Interviewer: The target is a RimJ/RimL family protein N-acetyltransferase from Bacteroidota, possibly one domain of it: MKILTESDRIYLREILPTDKHAMFELDSDPEVHTFLGNHPVKTIEEAVHQIEFIRDQYVKNGVGRLAIIEKSTNEFVGWAGLKLMTTPVNNRFGHYDLGYRLIKRYWGKGFATEAAYASLSYGFSTLGITEIYAIADCRNEASKKVLEKSGLKCVEQFDYEGVPHHWFEITKDVFQELKRNKS

The starting nanobody is: QVQLVESGGGLVQAGGSLRLACIASGRTSSLQTVAWFRQAPGKEREFVAAILFIADFPYYGESVKGRFTISRDNAKNTVYLQMNRLKPEDTAVYFCAASAKGFGGSVGPSGYDFWGQGTQVTVSS

Predicted starting complex, target first:
Amino acid sequence: MKILTESDRIYLREILPTDKHAMFELDSDPEVHTFLGNHPVKTIEEAVHQIEFIRDQYVKNGVGRLAIIEKSTNEFVGWAGLKLMTTPVNNRFGHYDLGYRLIKRYWGKGFATEAAYASLSYGFSTLGITEIYAIADCRNEASKKVLEKSGLKCVEQFDYEGVPHHWFEITKDVFQELKRNKS
Amino acid sequence: QVQLVESGGGLVQAGGSLRLACIASGRTSSLQTVAWFRQAPGKEREFVAAILFIADFPYYGESVKGRFTISRDNAKNTVYLQMNRLKPEDTAVYFCAASAKGFGGSVGPSGYDFWGQGTQVTVSS
């Protein structure tokens, strides 16, 4: 097992085939999908296919969403990390998108912000990425707060599949300045 | 401070092929993306294809996917658009565009800082 990035309470690693039950718990919960088109998975086979899809991205793109693991319990919290966007979003393509999704019992504990920050550090410092983006449904105040706490700036709104979304961005230079100010 | 020059346009029969070249000069080291757009008479500029200089990642507009191939020769500061199985609908002035901004490309013209003068492609039926 290889730890790719970490924070005080969590570490991030590649999602593994053995995560299938945890991925199913995560993606079968309708509340997790409130702002994601409300299409939760219904079978463990769908979770397995999602894991296979994500792991193919590690091979093909050198980057993908990672498993969030709580250090104290070794439990699967959810996933977070970067994805190479190969189809246009807000007229952009070939950019890296920051995302995260947590099992509901881990909500409201700051894990999403820790995972987002750790993912940014990994992208900027280890992968040499210079700009990172994110989107969130305009109604999703929790996601907006996580992104803002992580240092991303909302710069516009756009229509994504018929739903108003915020477009967020952060540069490596801005992230490094924020990192220095927290030290 | 970046100049782009297109070449390779011309007249071709439907079903034929052409290869466009976009040669960049000037302060090219900051460029991250080159794209091709086209404009038919009375229409807005339409995204055709782009290549991101990181990993030479290509992206294609739906109307040309599978028929056009974009590629880069970094040693020559040149980006090529190979256009196969041309149709009369492909008739347009083709523009090369480049960006030094950000990581990634754009399907919109406003995403590009530098533009060539264009080259005419005419596909006869």
């Amino acid at each position: 097992m290889k730890i790719l990035t970490e924070s005080d309470r969590i570490y991030l690693r590649e999602i593994l085939p053995t995560d299938k039950h945890a991925m199913f718990e995560l993606d079968s919960d309708p509340e997790v999908h409130t702002f994601l088109g409300n299409h939760p998975v219904k079978t463990i086979e769908e979770a397995v296919h999602q894991i296979e899809f994500i792991r193919d991205q590690y091979v093909k793109n050198g980057v993908g969403r990672l498993a969030i693991i709580e250090k104290s319990t070794n439990e699967f919290v959810g996933w977070a990390g970067l994805k190479l966007m190969t189809t246009p979003v807000n007229n952009r393509f070939g950019h890296y998108d920051l995302g995260y999704r947590l099992i509901k019992r881990y909500w409201g504990k700051g894990f999403a912000t820790e995972a987002a920050y750790a993912s940014l550090s990994y992208g900027f410092s280890t992968l040499g990425i210079t700009e990172i983006y994110a989107i969130a449904d305009c109604r999703n105040e929790a996601s907006k707060k996580v992104l803002e706490k992580s240092g991303l700036k909302c710069v516009e709104q756009f229509d994504y599949e018929g739903v108003p979304h915020h477009w967020f961005e952060i540069t490596k230079d801005v992230f490094q300045e924020l990192k220095r100010n927290k030290s | 401070q970046v100049q782009l020059v297109e070449s390779g346009g011309g007249l071709v029969q439907a079903g034929g092929s052409l290869r466009l070249a976009c040669i960049a000069s000037g302060r090219t080291s900051s460029l991250q993306t080159v794209a091709w757009f086209r404009q038919a008479p009375g229409k807005e500029r339409e995204f055709v294809a782009a290549i991101l200089f990181i990993a030479d990642f290509p992206y294609y507009g739906e109307s040309v996917k599978g028929r056009f191939t974009i590629s880069r020769d970094n040693a020559k500061n040149t980006v090529y658009l190979q256009m196969n199985r041309l149709k009369p609908e492909d008739t347009a002035v083709y523009f090369c565009a480049a960006s030094a901004k950000g990581f990634g490309g754009s399907v919109g013209p406003s995403g590009y800082d530098f533009w060539g003068q264009g080259t005419q492609v005419t596909v006869s039926s």

Designer: All structures and binding effects discussed here are computed predictions rather than measurements.

Interviewer: Numbering sequentially along each chain, the first trial changes the binder's Ala55 to Ile in CDR2 and Phe103 to Ala in CDR3. What happens?

Designer: It ranks better, and both substitutions carry forward. Ala55 has no steady contact, whereas the longer, nonpolar Ile reaches target Leu84. Position 103 gives up packing against target Tyr96 and only grazes Arg92, Gly94, His95 and Glu131. The new hydrophobic contact may help, but neither substitution is tested alone.

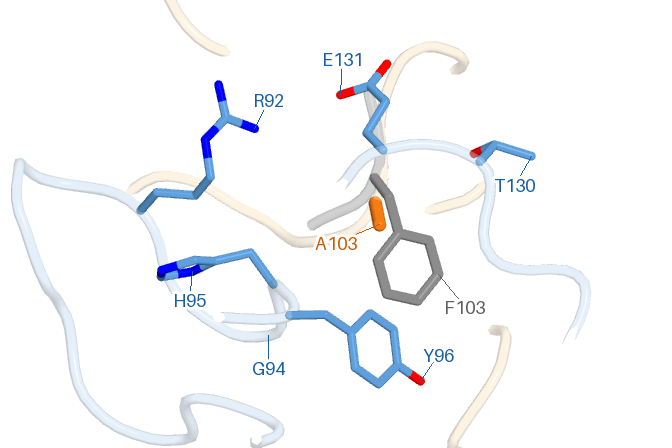
Phe103 to Ala near target Arg92, Tyr96 and Glu131, with the old side chain gray, the new one orange and target residues blue. Dashes in these pictures mark polar contacts in a single prediction; a bond that most other predictions lack is treated as absent in the text.

Interviewer: What about Ile55 to Val, Tyr59 to Phe, Gly104 to Asn and Tyr112 to Arg?

Designer: That ranks far worse than the best design so far, with no reliable placement on the target. The substitutions touch Ile55's contact with target Leu84 and Tyr59's with target Pro88 and Phe93, but the cause is unclear.

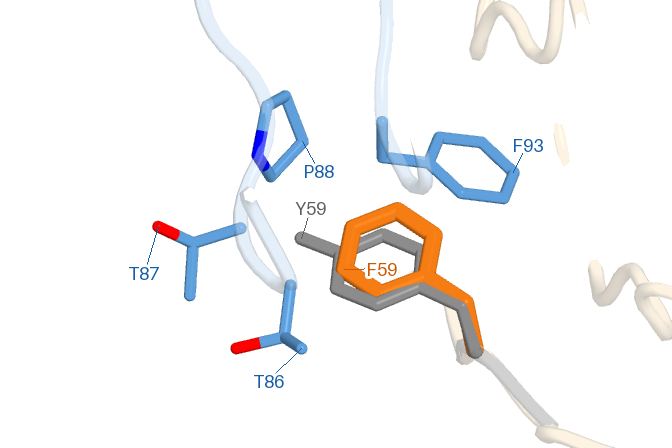
Tyr59 to Phe, laid onto the earlier pose, near target Pro88 and Phe93.

Interviewer: And Tyr59 to Gly, Gly104 to Lys, Ser106 to Gln and Gly108 to Asn?

Designer: Far worse in rank, and the binding mode is uncertain. Glycine removes the ring that lies against target Pro88 and Phe93, while Gln replaces a serine that hydrogen-bonds to target Asn91's backbone. Either could matter.

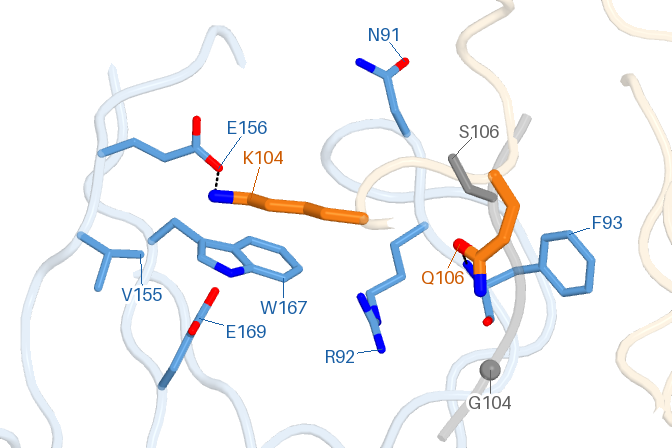
Ser106 to Gln and Gly104 to Lys, with target Asn91, Arg92 and Phe93.

Interviewer: How do Ala50 to Met and Phe57 to Gln fare in CDR2?

Designer: The pair ranks far worse. Met50 still meets target Phe93, and Gln57 touches it too while adding a hydrogen bond to target Thr86's backbone. Binder Gly102 also gains a bond to target Thr130. However, the binder's framework Phe47 and CDR3 Val107 both lose Phe93, so the bulkier methionine may disturb the fit around that ring.

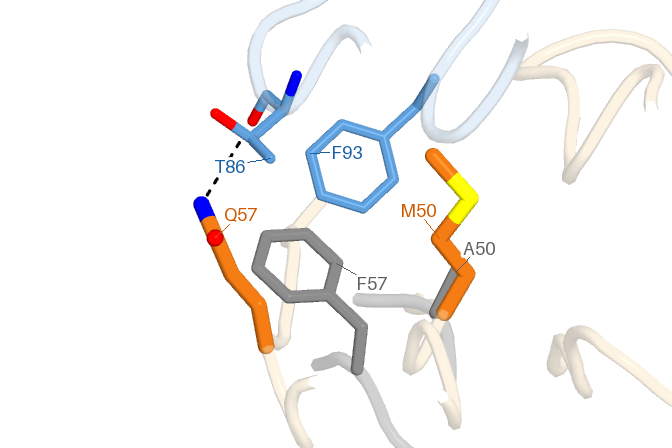
Phe57 to Gln and Ala50 to Met beside target Thr86 and Phe93.

Interviewer: Suppose we take Ala50 to Gly, Tyr59 to Leu, Gly104 to Gln and Ser106 to Gly?

Designer: This ranks far worse, without a trustworthy pose. Ala50 and Tyr59 both rest against target Phe93, and shrinking them may leave it poorly covered. Ser106's bonding hydroxyl goes too.

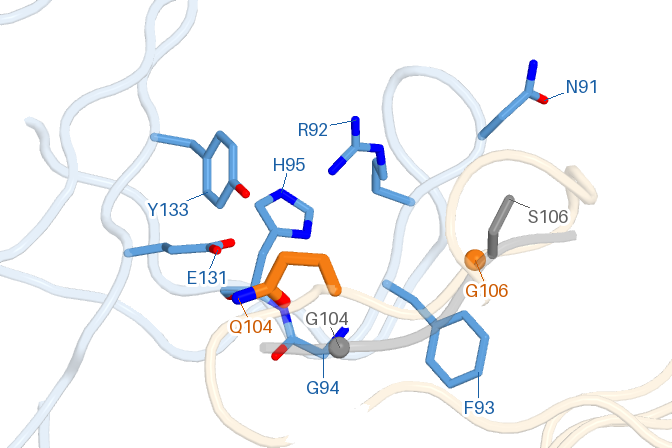
Gly104 to Gln and Ser106 to Gly near target Asn91, Arg92 and His95.

Interviewer: Within CDR3, what comes of Gly104 to Ala, Gly105 to Thr, Gly108 to Ser and Tyr112 to Lys?

Designer: A far worse ranking, which the contacts don't explain. Ala104 gains packing against target Arg92 and His95, Thr105 keeps the backbone bond to target Phe93, and only Tyr112's faint touch on Phe93 disappears. Perhaps the loop needs some of glycine's backbone freedom.

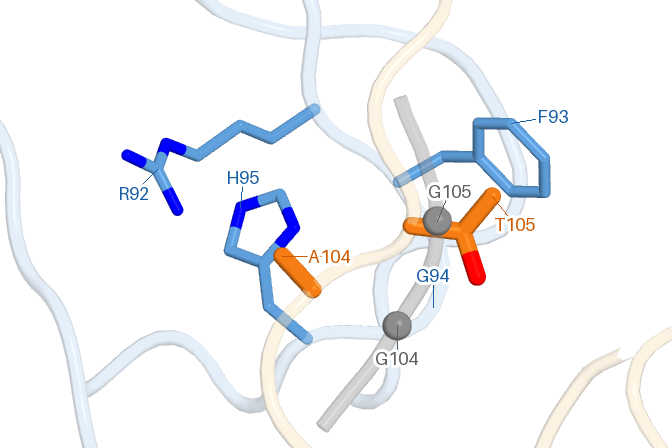
Gly104 to Ala and Gly105 to Thr alongside target Arg92, Phe93 and His95.

Interviewer: Next are Ile55 to Leu, Ala103 to Glu, Gly104 to His and Gly105 to Tyr.

Designer: They rank far worse, and no dependable complex emerges. Rings replace glycines lying close to the target, and an acid replaces an alanine near target Glu131. Crowding and charge repulsion are both possibilities.

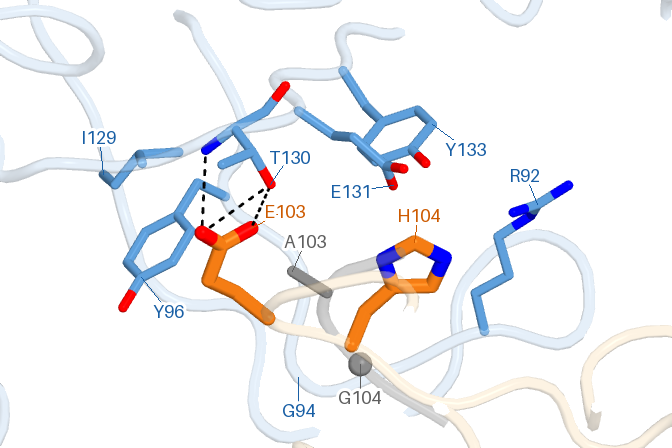
Gly104 to His and Ala103 to Glu, with target Arg92, Tyr96 and Glu131.

Interviewer: What does Gly104 to Ser do alone?

Designer: It ranks far better and becomes the best design so far. Glycine only brushes target Phe93, Gly94 and His95. Serine nestles against Arg92, Gly94 and His95 and hydrogen-bonds to Arg92. This gain belongs to a single substitution, and suggests that a compact hydroxyl suits this polar spot.

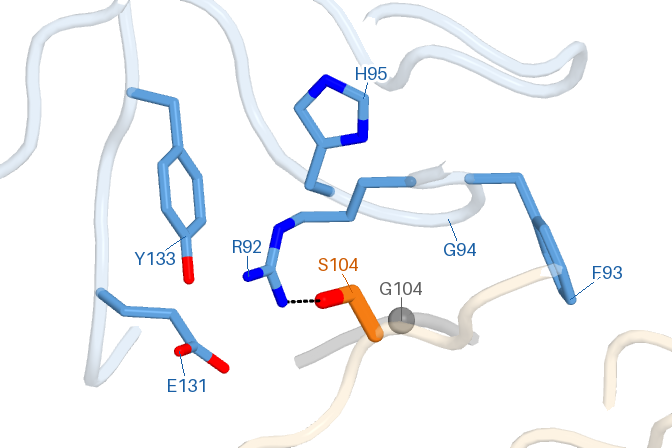
Gly104 to Ser near target Arg92, Gly94 and His95.

Interviewer: From there, how about Ile55 to Val, Phe57 to Leu, Ser99 to Asp and Gly102 to Ser?

Designer: The variant ranks far worse and cannot be placed with confidence. The side chains facing target Leu84 and Thr86 both shrink, and a charge appears at a position without steady contact. No single substitution can be blamed.

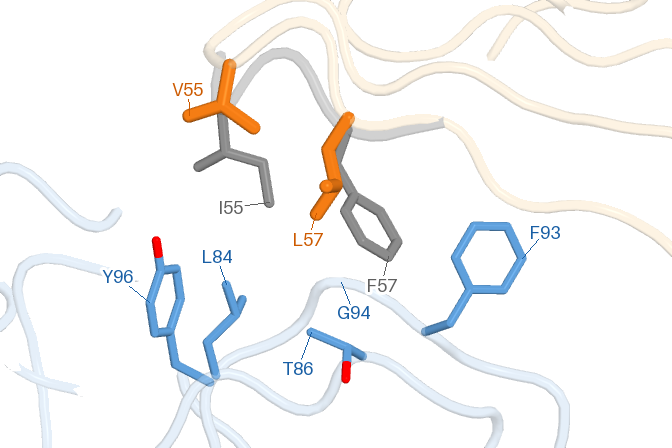
Ile55 to Val and Phe57 to Leu, laid onto the earlier pose, near target Leu84 and Thr86.

Interviewer: And Ile55 to Arg, Phe57 to Asn, Ser106 to Thr and Val107 to Ser?

Designer: Those rank far worse, despite new hydrogen bonds from Arg55 to target Asn61 and Tyr96, Ser107 to target Asn91, and Ser104 to target Glu131. Thr106 keeps serine's bond. But position 55 loses target Leu84, 57 loses Thr86, 107 loses Phe93 and 59 loses Pro88. Polar contacts seem a poor trade for that packing.

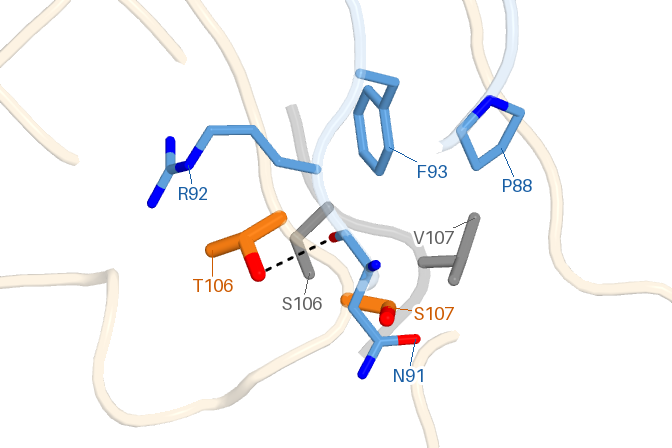
Val107 to Ser and Ser106 to Thr beside target Asn91 and Phe93.

Interviewer: Where do Ala50 to Gly, Ile55 to Tyr, Phe57 to Ser and Ser106 to Arg land?

Designer: They rank far worse, with the pose left in doubt. Each alters an existing contact, with target Phe93, Leu84, Thr86 and Asn91 respectively, so their effects cannot be separated.

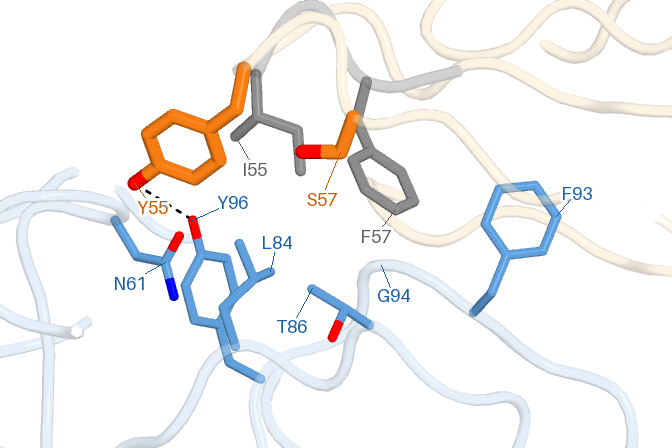
Ile55 to Tyr and Phe57 to Ser, with target Leu84 and Thr86.

Interviewer: What about Phe57 to Leu, Pro58 to Lys, Gly102 to Ser and Gly108 to Leu?

Designer: This set ranks better and carries forward. Leu57 keeps the contact with target Thr86, while position 58 still has no steady partner. Where Gly102 only grazes target Glu131, serine hydrogen-bonds to it and to Arg92. Leu108 newly reaches target Asn91, Tyr59 adds target Thr87, and Ser104 also bonds to Glu131. The richer polar network plausibly helps, though credit stays with the set. Leu57 and Ser102 appear in an earlier, poorly ranked variant too, so context matters.

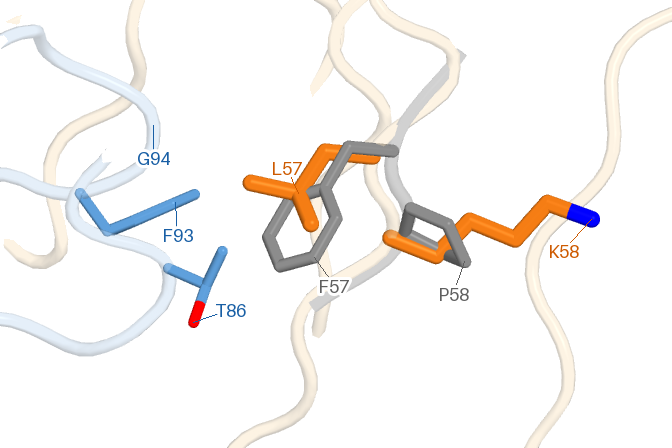
Phe57 to Leu and Pro58 to Lys near target Thr86 and Phe93.

Interviewer: Then Leu52 to Ala, Ser102 to Ala, Ser104 to Ala and Leu108 to Ser?

Designer: The ranking is far worse. Without their hydroxyls, positions 102 and 104 lose their bonds to target Arg92 and Glu131. Ser108 still touches target Asn91, but Ala52 loses target Gly94 and hardly reaches Phe93, which binder Phe47 also leaves. Both the polar and nonpolar losses probably count.

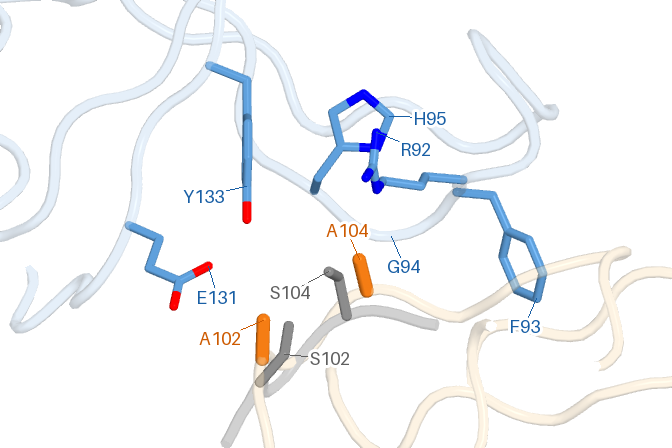
Ser104 to Ala and Ser102 to Ala near target Arg92 and Glu131.

Interviewer: How do Ser104 to Trp and Ser106 to Tyr compare?

Designer: They rank worse. Trp104 hydrogen-bonds to target Glu131 and Tyr133, Tyr106 leans on target Asn91 and Arg92, and Val107 gains target Pro88. Yet position 104's bond to Arg92 goes, as do 106's to Asn91 and Ser102's to Arg92 and Glu131. The added bulk apparently fails to make up for them.

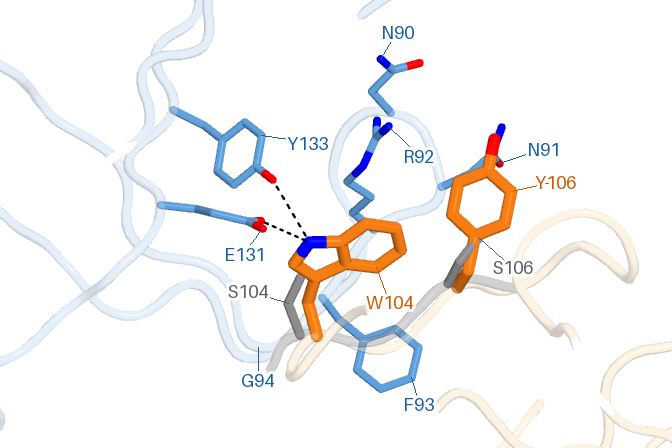
Ser104 to Trp and Ser106 to Tyr, with target Asn91, Arg92, Glu131 and Tyr133.

Interviewer: And Ser104 to Arg with Ser106 to Trp?

Designer: That also ranks worse. Arg104 forms a salt bridge with target Glu131 and bonds to Tyr133, but brings positive charge close to target Arg92, which may offset the gain. Ser102 loses its Arg92 bond, and Trp106 rests against Arg92 instead of bonding to Asn91.

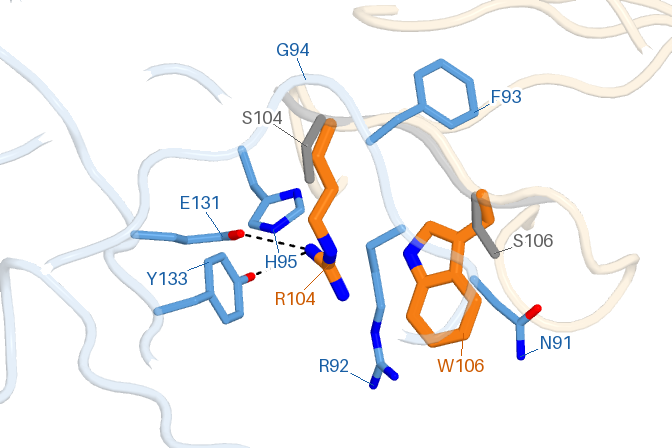
Ser104 to Arg and Ser106 to Trp, with target Asn91, Arg92, Glu131 and Tyr133.

Interviewer: What follows from Ile55 to Val and Leu57 to Ala?

Designer: A worse ranking. Val55 touches target Tyr96 instead of Leu84, Ala57 loses target Thr86, and Tyr59 loses target Thr87. The shorter side chains seem to lack the reach for this patch.

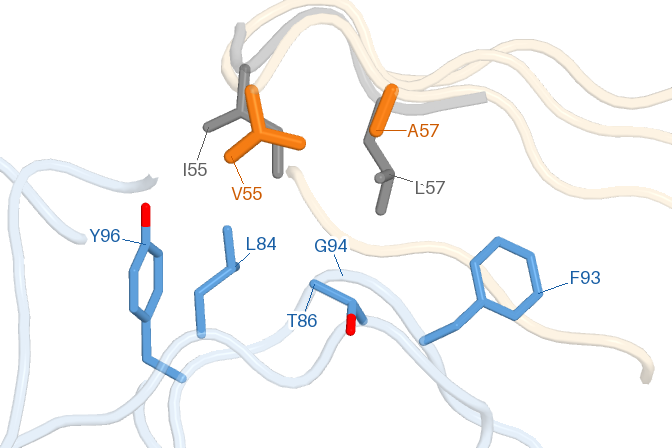
Ile55 to Val and Leu57 to Ala near target Leu84, Thr86 and Tyr96.

Interviewer: Which design is best overall?

Designer: The one from the twelfth trial, carrying Ile55, Leu57, Lys58, Ser102, Ala103, Ser104 and Leu108. It ranks far better than the start, with a confidently predicted interface.

Its sequence is: QVQLVESGGGLVQAGGSLRLACIASGRTSSLQTVAWFRQAPGKEREFVAAILFIIDLKYYGESVKGRFTISRDNAKNTVYLQMNRLKPEDTAVYFCAASAKSASGSVLPSGYDFWGQGTQVTVSS

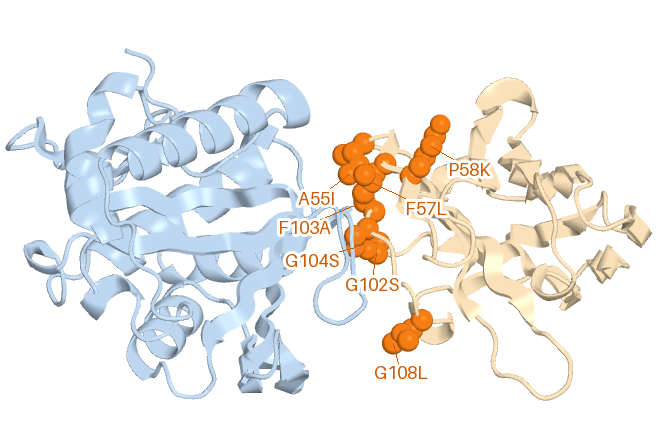
The final complex, with the target pale blue, the binder pale orange and side chains differing from the start as orange spheres.

Interviewer: So what does this target want from a binder?

Designer: The predictions favor a snug, largely nonpolar surround for target Phe93, built from binder Phe47, Ala50, Leu52, Tyr59 and Val107. Ile55 and Leu57 supply the hydrophobic reach to target Leu84 and Thr86. Facing target Arg92 and Glu131, they favor small, neutral hydroxyls at 102 and 104, with Ser104 the best-supported choice. Gly105 and Val107 pair backbones with target Phe93 and Asn91, while Ser106 bonds to Asn91 and Leu108 rests against it.

Mostly on evidence from combined substitutions, they argue against bulky or charged residues at 104 and 106, resizing Ala50, shortening Ile55 or Leu57, and trading hydrophobic packing for extra hydrogen bonds.